# Fitting a helical minibinder to a secreted bacterial protein

The surface this binder covers is made mostly of β-strands, with some adjoining loops, and displays aliphatic, aromatic, polar and charged side chains. It belongs to the target, a secreted protein from Pseudomonadota.

Target sequence: MRILPSLVLAAGLLSGSAAWADPVPADKMDYVGNWQGKDMQLSLSKEGKVEYKRGRPNDQVNLSIDLKGFKGNNFEAGVAFVRTTFVVSKPPHREDGKWKMTVDGVELTRAD

The binder has 78 residues and three helices.

Starting design: SEMSLEEVEKQERRNAKNHKEGKKNFKKAIKAAEDDPKLKKDLEDLHKDHDKADPNDHDAMELLIMRIEKIEKEAKNQ

Modelled complex:
Amino acid sequence: MRILPSLVLAAGLLSGSAAWADPVPADKMDYVGNWQGKDMQLSLSKEGKVEYKRGRPNDQVNLSIDLKGFKGNNFEAGVAFVRTTFVVSKPPHREDGKWKMTVDGVELTRAD
Amino acid sequence: SEMSLEEVEKQERRNAKNHKEGKKNFKKAIKAAEDDPKLKKDLEDLHKDHDKADPNDHDAMELLIMRIEKIEKEAKNQ
């Protein structure tokens, strides 16, 4: 079996970011969903998949990454052995009949 | 951010820990890529930029993650 390039990345991945099969914790289920705000879209699945778009069309960050866990209201996500923190200053809450949270200073509204 | 000074310091320590772990894992990946010159070069370049990056600079870390995704996608296509 010859999987040298994939095996090399897997060796780095196994060392730094073991595949997370754990779902979003029960007490964080309100974070699950599709969120949209100014120049930011964030999608979190129950399985911990994070889809994230930030910035204007010609200057856009576009990530498909794995949830690595929560610390307080904040969560970490990433790929392989590199992760970053999403700072959640206002966790999911009801406001004006909608679900809201604030991530990295951006107010997001969850699609129903 | 509305975090207190203590909360900021705790988060920065976690970012630094994660960054140090990433540096170790880059070294392991580069060593494992010894027989693949293209992949090794790509990982060395990324390691250099990751090494210089401020782990508290969220934008910089996201850009690094995008570059890792690209390398990973290319490896899967082989």

All structures here come from a model, and every effect on binding is predicted from them rather than measured. Each round edits the binder and compares it with the baseline, the best design up to that point.

## Round 1

What does G22L/K28N/I65N do to the starting design?

The variant is predicted to bind worse and is set aside. In the baseline, G22 and K28 only graze the target, while the binder's I65, on helix 3, nestles among target L63, V79, V82, R83 and T84. A polar amide probably suits that largely nonpolar site poorly, but the model cannot place the variant reliably.

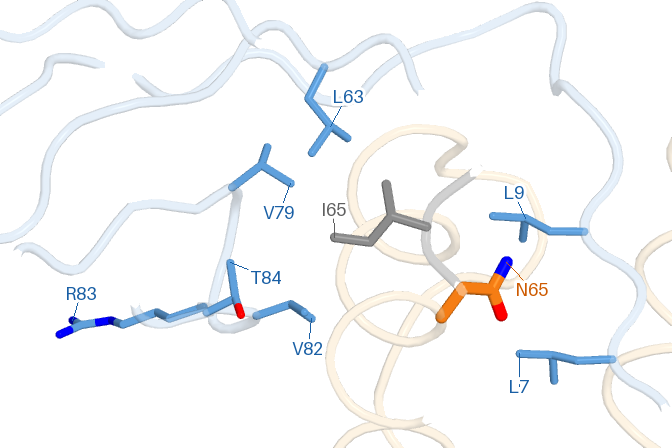
I65N near target L63, V79, V82 and T84, with the old side chain gray, the new one orange and target residues blue. In every panel, a dashed line is a polar contact in that particular model; the text follows the consensus of the predictions, so the two can differ.

## Round 2

How does M3L/H50D fare?

It underperforms in silico. Binder position 3, in a loop, hardly reaches the target either way. H50 on helix 2 rests against target V82, whereas D50 scarcely meets it, and binder L39 leaves target V8. A short, charged side chain may make a poor cover for a valine.

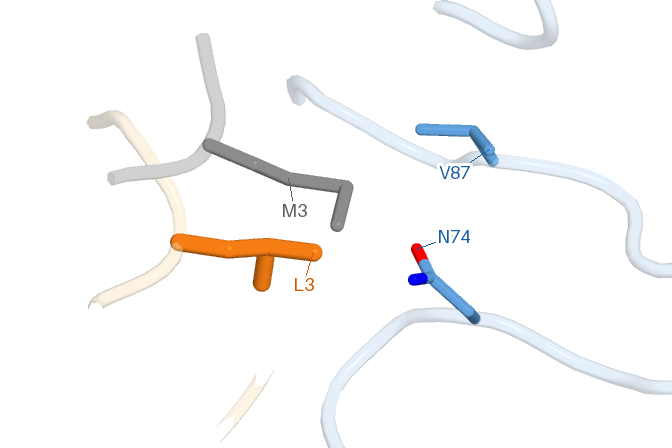
M3L beside target N74 and V87.

## Round 3

What follows from H58Q/M66K?

By the model, this design is less likely to bind. In the baseline, H58 hydrogen-bonds to the backbone of target T85, and M66 lies on target V61 and L63. Losing the ring or bringing charge to those hydrophobic residues could be responsible; the variant has no dependable pose to inspect.

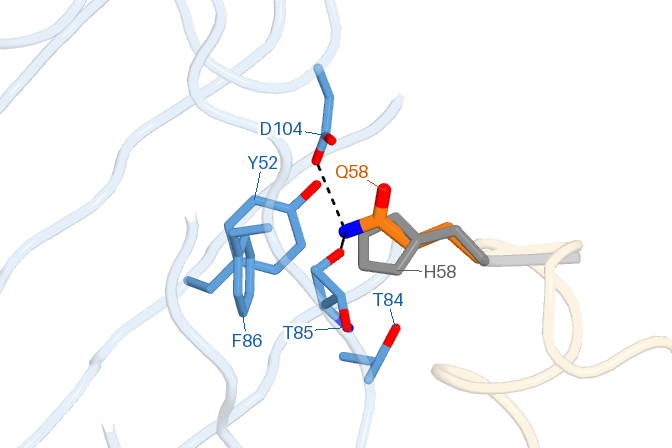
H58Q with target T84, T85, F86 and D104.

## Round 4

Does Q78E make a difference?

Predicted affinity is about the same, so the baseline stays. The binder's last residue goes from resting on target P5 to brushing L4 and P5, and binder E72 loses target L9. These peripheral contacts appear to count for little.

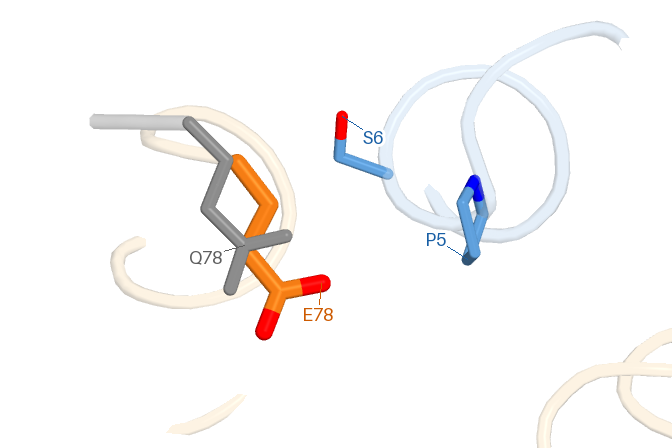
Q78E beside target P5 and S6.

## Round 5

What happens with I68L?

The modelled interface improves, and I68L enters the baseline. Both isomers contact target V79 and V82, but the pose shifts: binder I65 gains target G78, while contacts with target P5, V8 and L9 fall away. Leucine branches farther from the backbone, which may let helix 3 settle more comfortably on the valines.

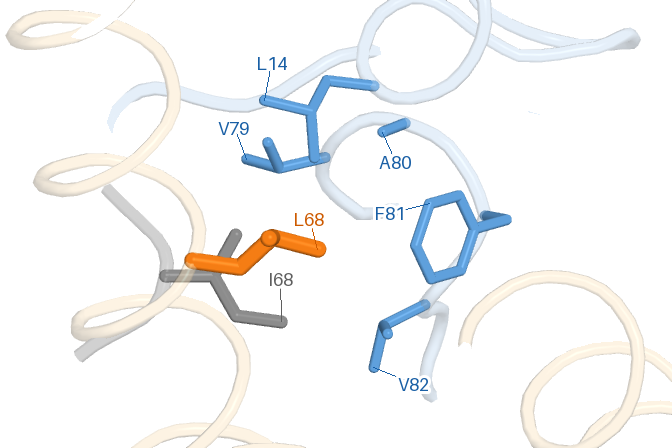
I68L with target V79, A80, F81 and V82.

## Round 6

How does Q11A/M61Y/E72M compare?

It performs about equally in silico and is not kept. Binder A11 gives up glutamine's hydrogen bonds to target N74 and T85, while Y61 leans on target V82 and T84, which methionine only skimmed. Binder position 72 stays marginal. The pose moves, and binder H58 loses target T84 and F86, so gains and losses may cancel.

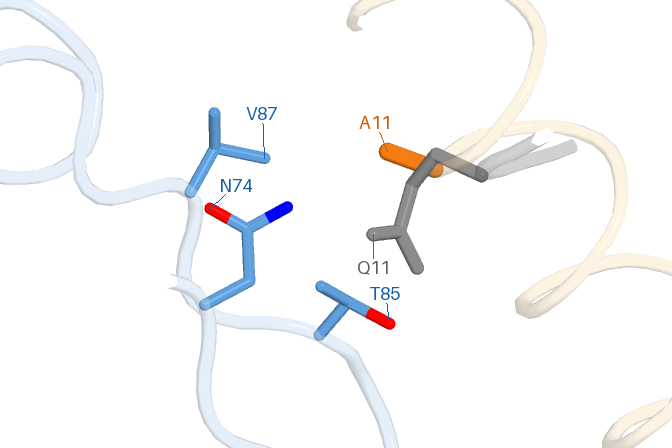
Q11A with target N74, T85 and V87.

## Round 7

What is the effect of D59Q/M61V/I65D?

Predicted affinity is far lower, and the model finds no convincing placement. D59Q removes the charge that paired with target R54; binder M61 had little contact to lose. I65D would press a carboxylate toward target V79 and V82. Stripping water from a charge is costly, making this a plausible culprit that echoes round 1.

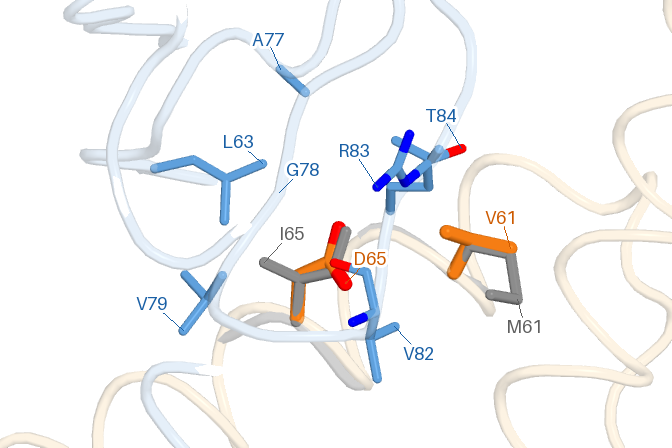
I65D and M61V near target V79, V82 and T84, with the variant laid onto the earlier design's pose.

## Round 8

Where does A29E/L68Y/E69T lead?

The modelled interface deteriorates. Binder position 29 still meets target F81, Y68 keeps target V79 but trades V82 for F81, and T69 loses glutamate's contact with V79. The pose shifts, and binder Q11, N15 and H58 each lose a hydrogen bond. Tyrosine's bulk may displace the binder, though the edits are not separated.

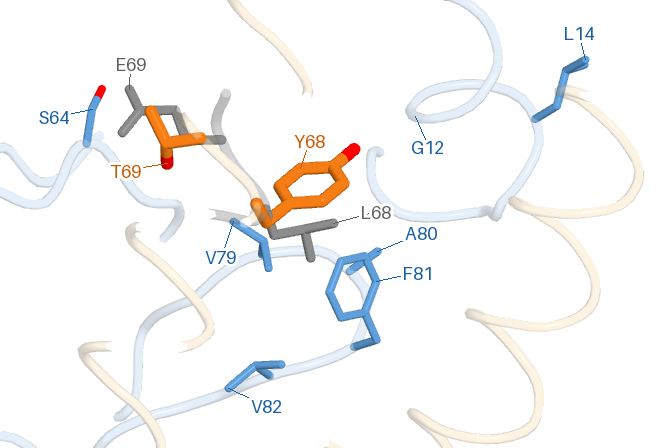
L68Y and E69T with target S64, V79, F81 and V82.

## Round 9

What does E62I/E72M do?

This pair is predicted to bind far better, and both edits join the baseline. Binder E62 had a hydrogen bond to target Y52 and a salt bridge to R54, but also lay against hydrophobic V61 and L63. I62 forfeits the polar links and fits among target Y52, V61, L63 and T84. Binder M72 now reaches target V79 and A80, and M61 gains target T84.

Relieving a partly buried charge is the likelier explanation, since E72M also appeared in the neutral round 6, but neither edit is tested alone.

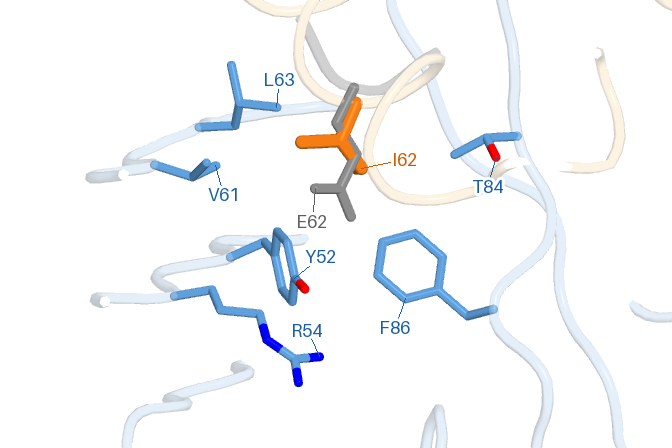
E62I among target Y52, R54, V61, L63 and T84.

## Round 10

How does the design respond to Q11T/I62W?

It becomes less likely to bind, by the model. The shorter T11 keeps a hydrogen bond to target N74 but loses T85. W62 holds target Y52 and reaches the target's I65 and F86, while abandoning V61, L63 and T84. The large ring may fit less snugly than isoleucine.

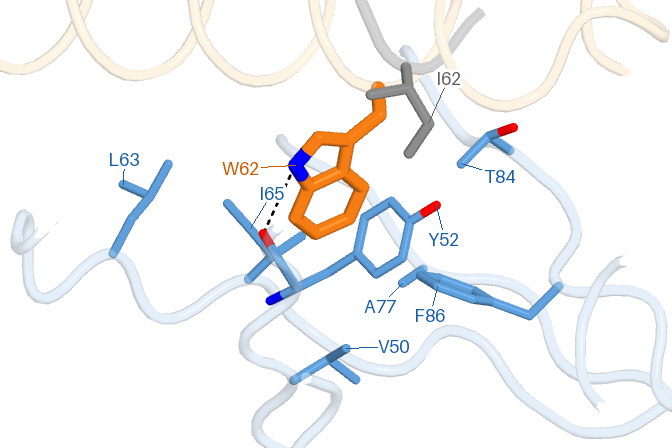
I62W with target Y52, L63, I65 and F86.

## Round 11

Does Q78H change the picture?

The prediction is essentially unchanged, and Q78 stays. Glutamine only brushes target P5 in this baseline, and histidine finds no lasting partner. As in round 4, the binder's tip seems unimportant.

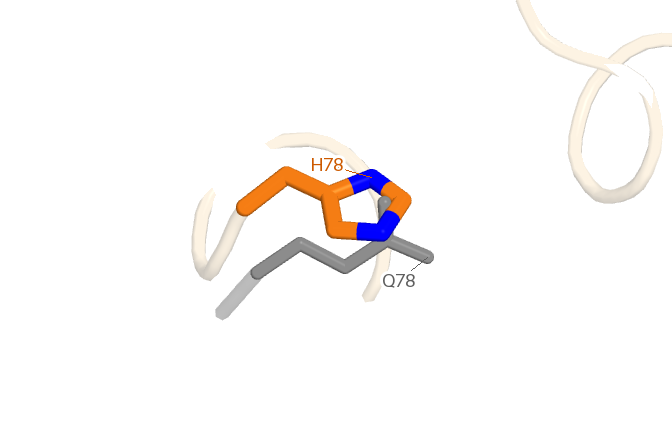
Q78H, with no target residue close enough to be drawn.

## Round 12

What comes of A29R/I65L/E69K?

It outperforms the baseline in silico, and all three edits are carried forward. R29 touches target F81, as alanine did. L65 retains target G78, V79, V82 and T84 but releases L63 and R83. K69 keeps target V79 and adds a hydrogen bond to the S64 backbone, while binder M72 slips off V79. That new bond or leucine's liking for helices could help, but the credit cannot be divided.

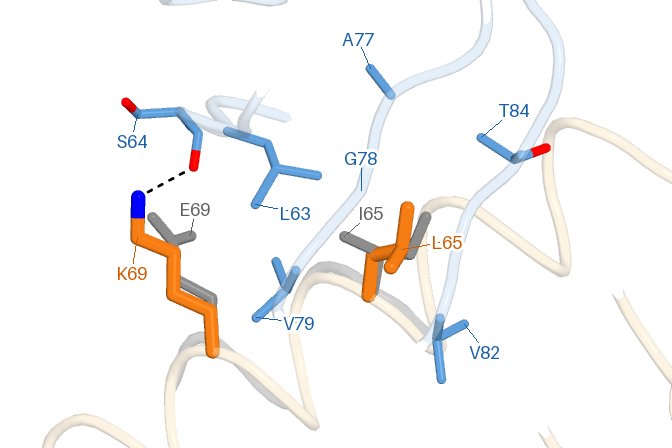
I65L and E69K with target S64, G78, V79 and V82.

## Round 13

How does R14K/L65M perform?

Its predicted affinity is lower. K14 preserves the salt bridge to target E76 but no longer lies against K71. M65 keeps leucine's partners and adds target L63 and R83. The contacts do not clearly explain the decline, though immobilizing a flexible methionine may carry a cost.

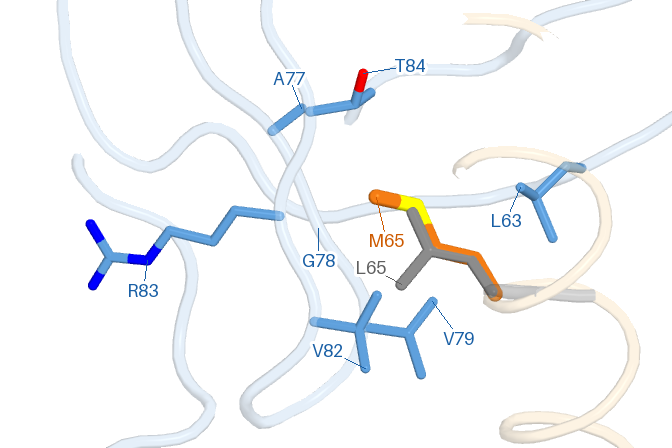
L65M near target L63, V79, V82 and R83, with the old binder laid onto the new pose.

## Round 14

What happens under M3I/R14Q/I62Y?

The model rates binding as far less likely and yields no trustworthy pose. Binder M3 was peripheral, but R14Q removes the charge that paired with target E76. I62Y brings a large ring and a hydroxyl to the site lined by target Y52, V61 and L63. Crowding there would be consistent with round 10.

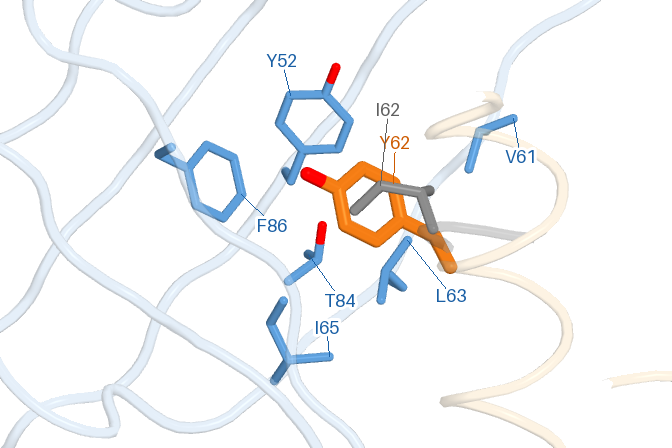
I62Y with target Y52, V61, L63 and F86.

## Round 15

What does H58Y do on its own?

The design underperforms in silico. Binder H58 sits on target T84 and F86 and hydrogen-bonds to D104 and the T85 backbone. Y58 makes neither bond and lies on target T85 and V87 instead. Histidine's compact ring can both donate and accept hydrogen bonds, apparently in a geometry that tyrosine cannot reproduce.

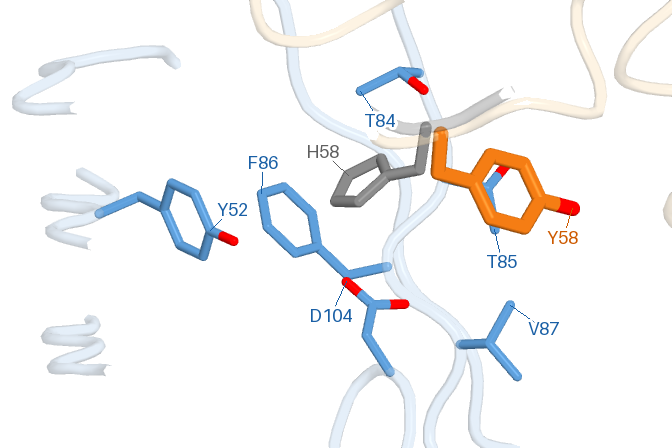
H58Y with target T84, T85, F86, V87 and D104.

## Round 16

How does L65F/K69Y turn out?

The modelled interface deteriorates sharply. F65 gains target R83 but loses V79, while Y69 stays on V79 without lysine's bond to the target S64 backbone. Binder H50 also parts from target V82. Two rings one helical turn apart may be too bulky here.

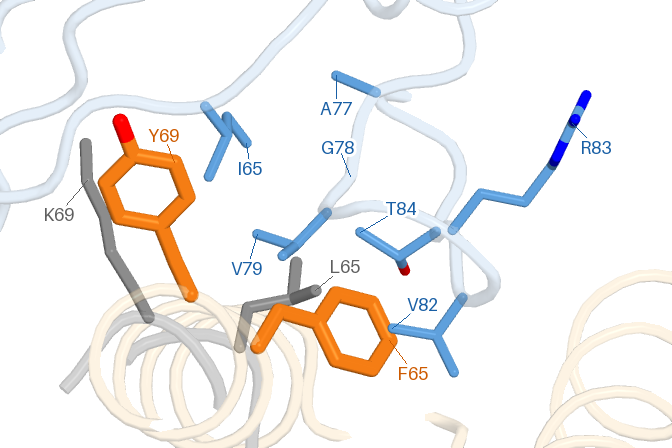
L65F and K69Y with target G78, V79, V82 and R83.

## Round 17

What is the result of N18E/N25E/L65M?

The variant is predicted to bind far worse. Binder N18 hydrogen-bonds to target E76; E18 instead puts a negative charge beside it, while forming a salt bridge with target R83. E25 remains on target F81, and M65 repeats its contacts from round 13. Repulsion from E76 may outweigh the new bridge, though the other edits could contribute.

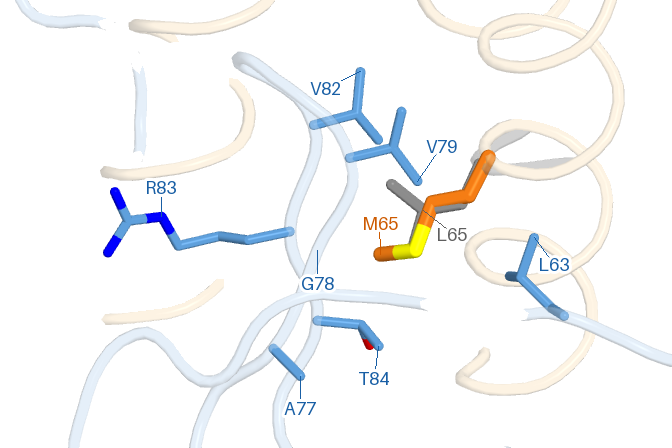
L65M among target L63, V79, V82, R83 and T84.

## Round 18

How does N18E/F26L measure up?

It underperforms by a wide margin in silico. E18 again faces the like charge of target E76, although it gains a hydrogen bond to T85. L26 keeps target V82 but loses phenylalanine's contact with F81, and binder Q11 and N15 lose their bonds to T85. Two large declines share N18E, which implicates it without isolating it.

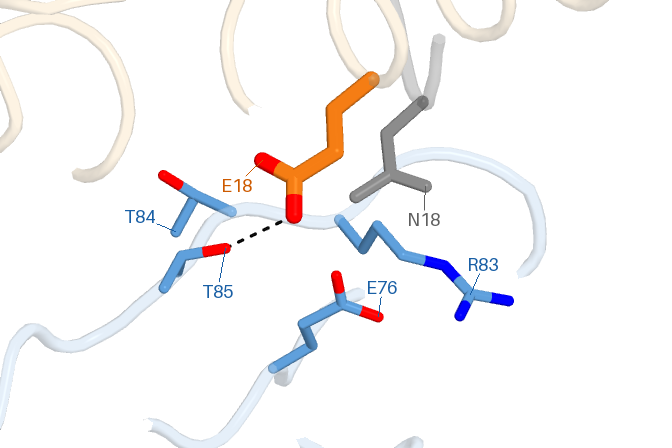
N18E with target E76, R83, T84 and T85.

## The resulting design

The best design is the baseline from round 12. It carries A29R/E62I/I65L/I68L/E69K/E72M, has a confidently modelled interface and is predicted to bind far better than the start.

Final sequence: SEMSLEEVEKQERRNAKNHKEGKKNFKKRIKAAEDDPKLKKDLEDLHKDHDKADPNDHDAMILLLMRLKKIMKEAKNQ

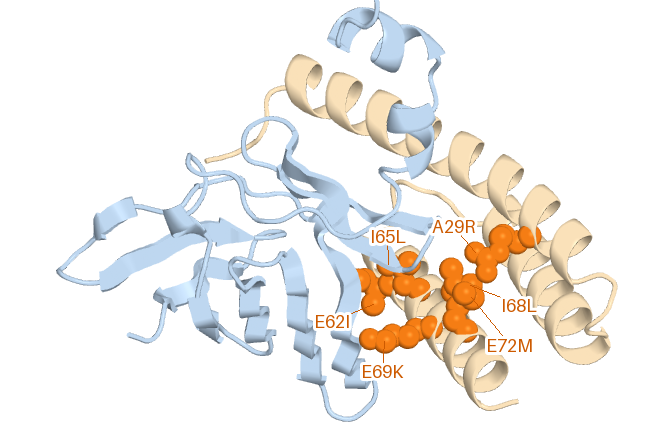
The whole final complex, with the target pale blue, the binder pale orange and side chains that differ from the start as orange spheres.

## What this target wants from a binder

The predictions favor medium-sized aliphatic side chains along binder helix 3: I62 and M66 against target V61 and L63, and L65 and L68 against target V79 and V82. At the borders of this patch, they favor binder H58 bonding to target T85 and D104, D59 pairing with target R54, and K69 reaching the target S64 backbone.

On helix 1, the favored design offers neutral amides at 11, 15 and 18 to target N74, T85 and E76, with R14 supplying a positive partner for E76. Binder F26 covers target F81 and V82, and H50 on helix 2 also meets V82.

The predictions disfavor designs with polar residues or methionine at binder position 65, large aromatics at 58, 62, 65 or 68, or acids at 18, 50 or 62. Position 78 seems tolerant. Apart from that tolerance, only the preferences for L68 over isoleucine and H58 over tyrosine rest on single edits; the rest are inferred from combinations.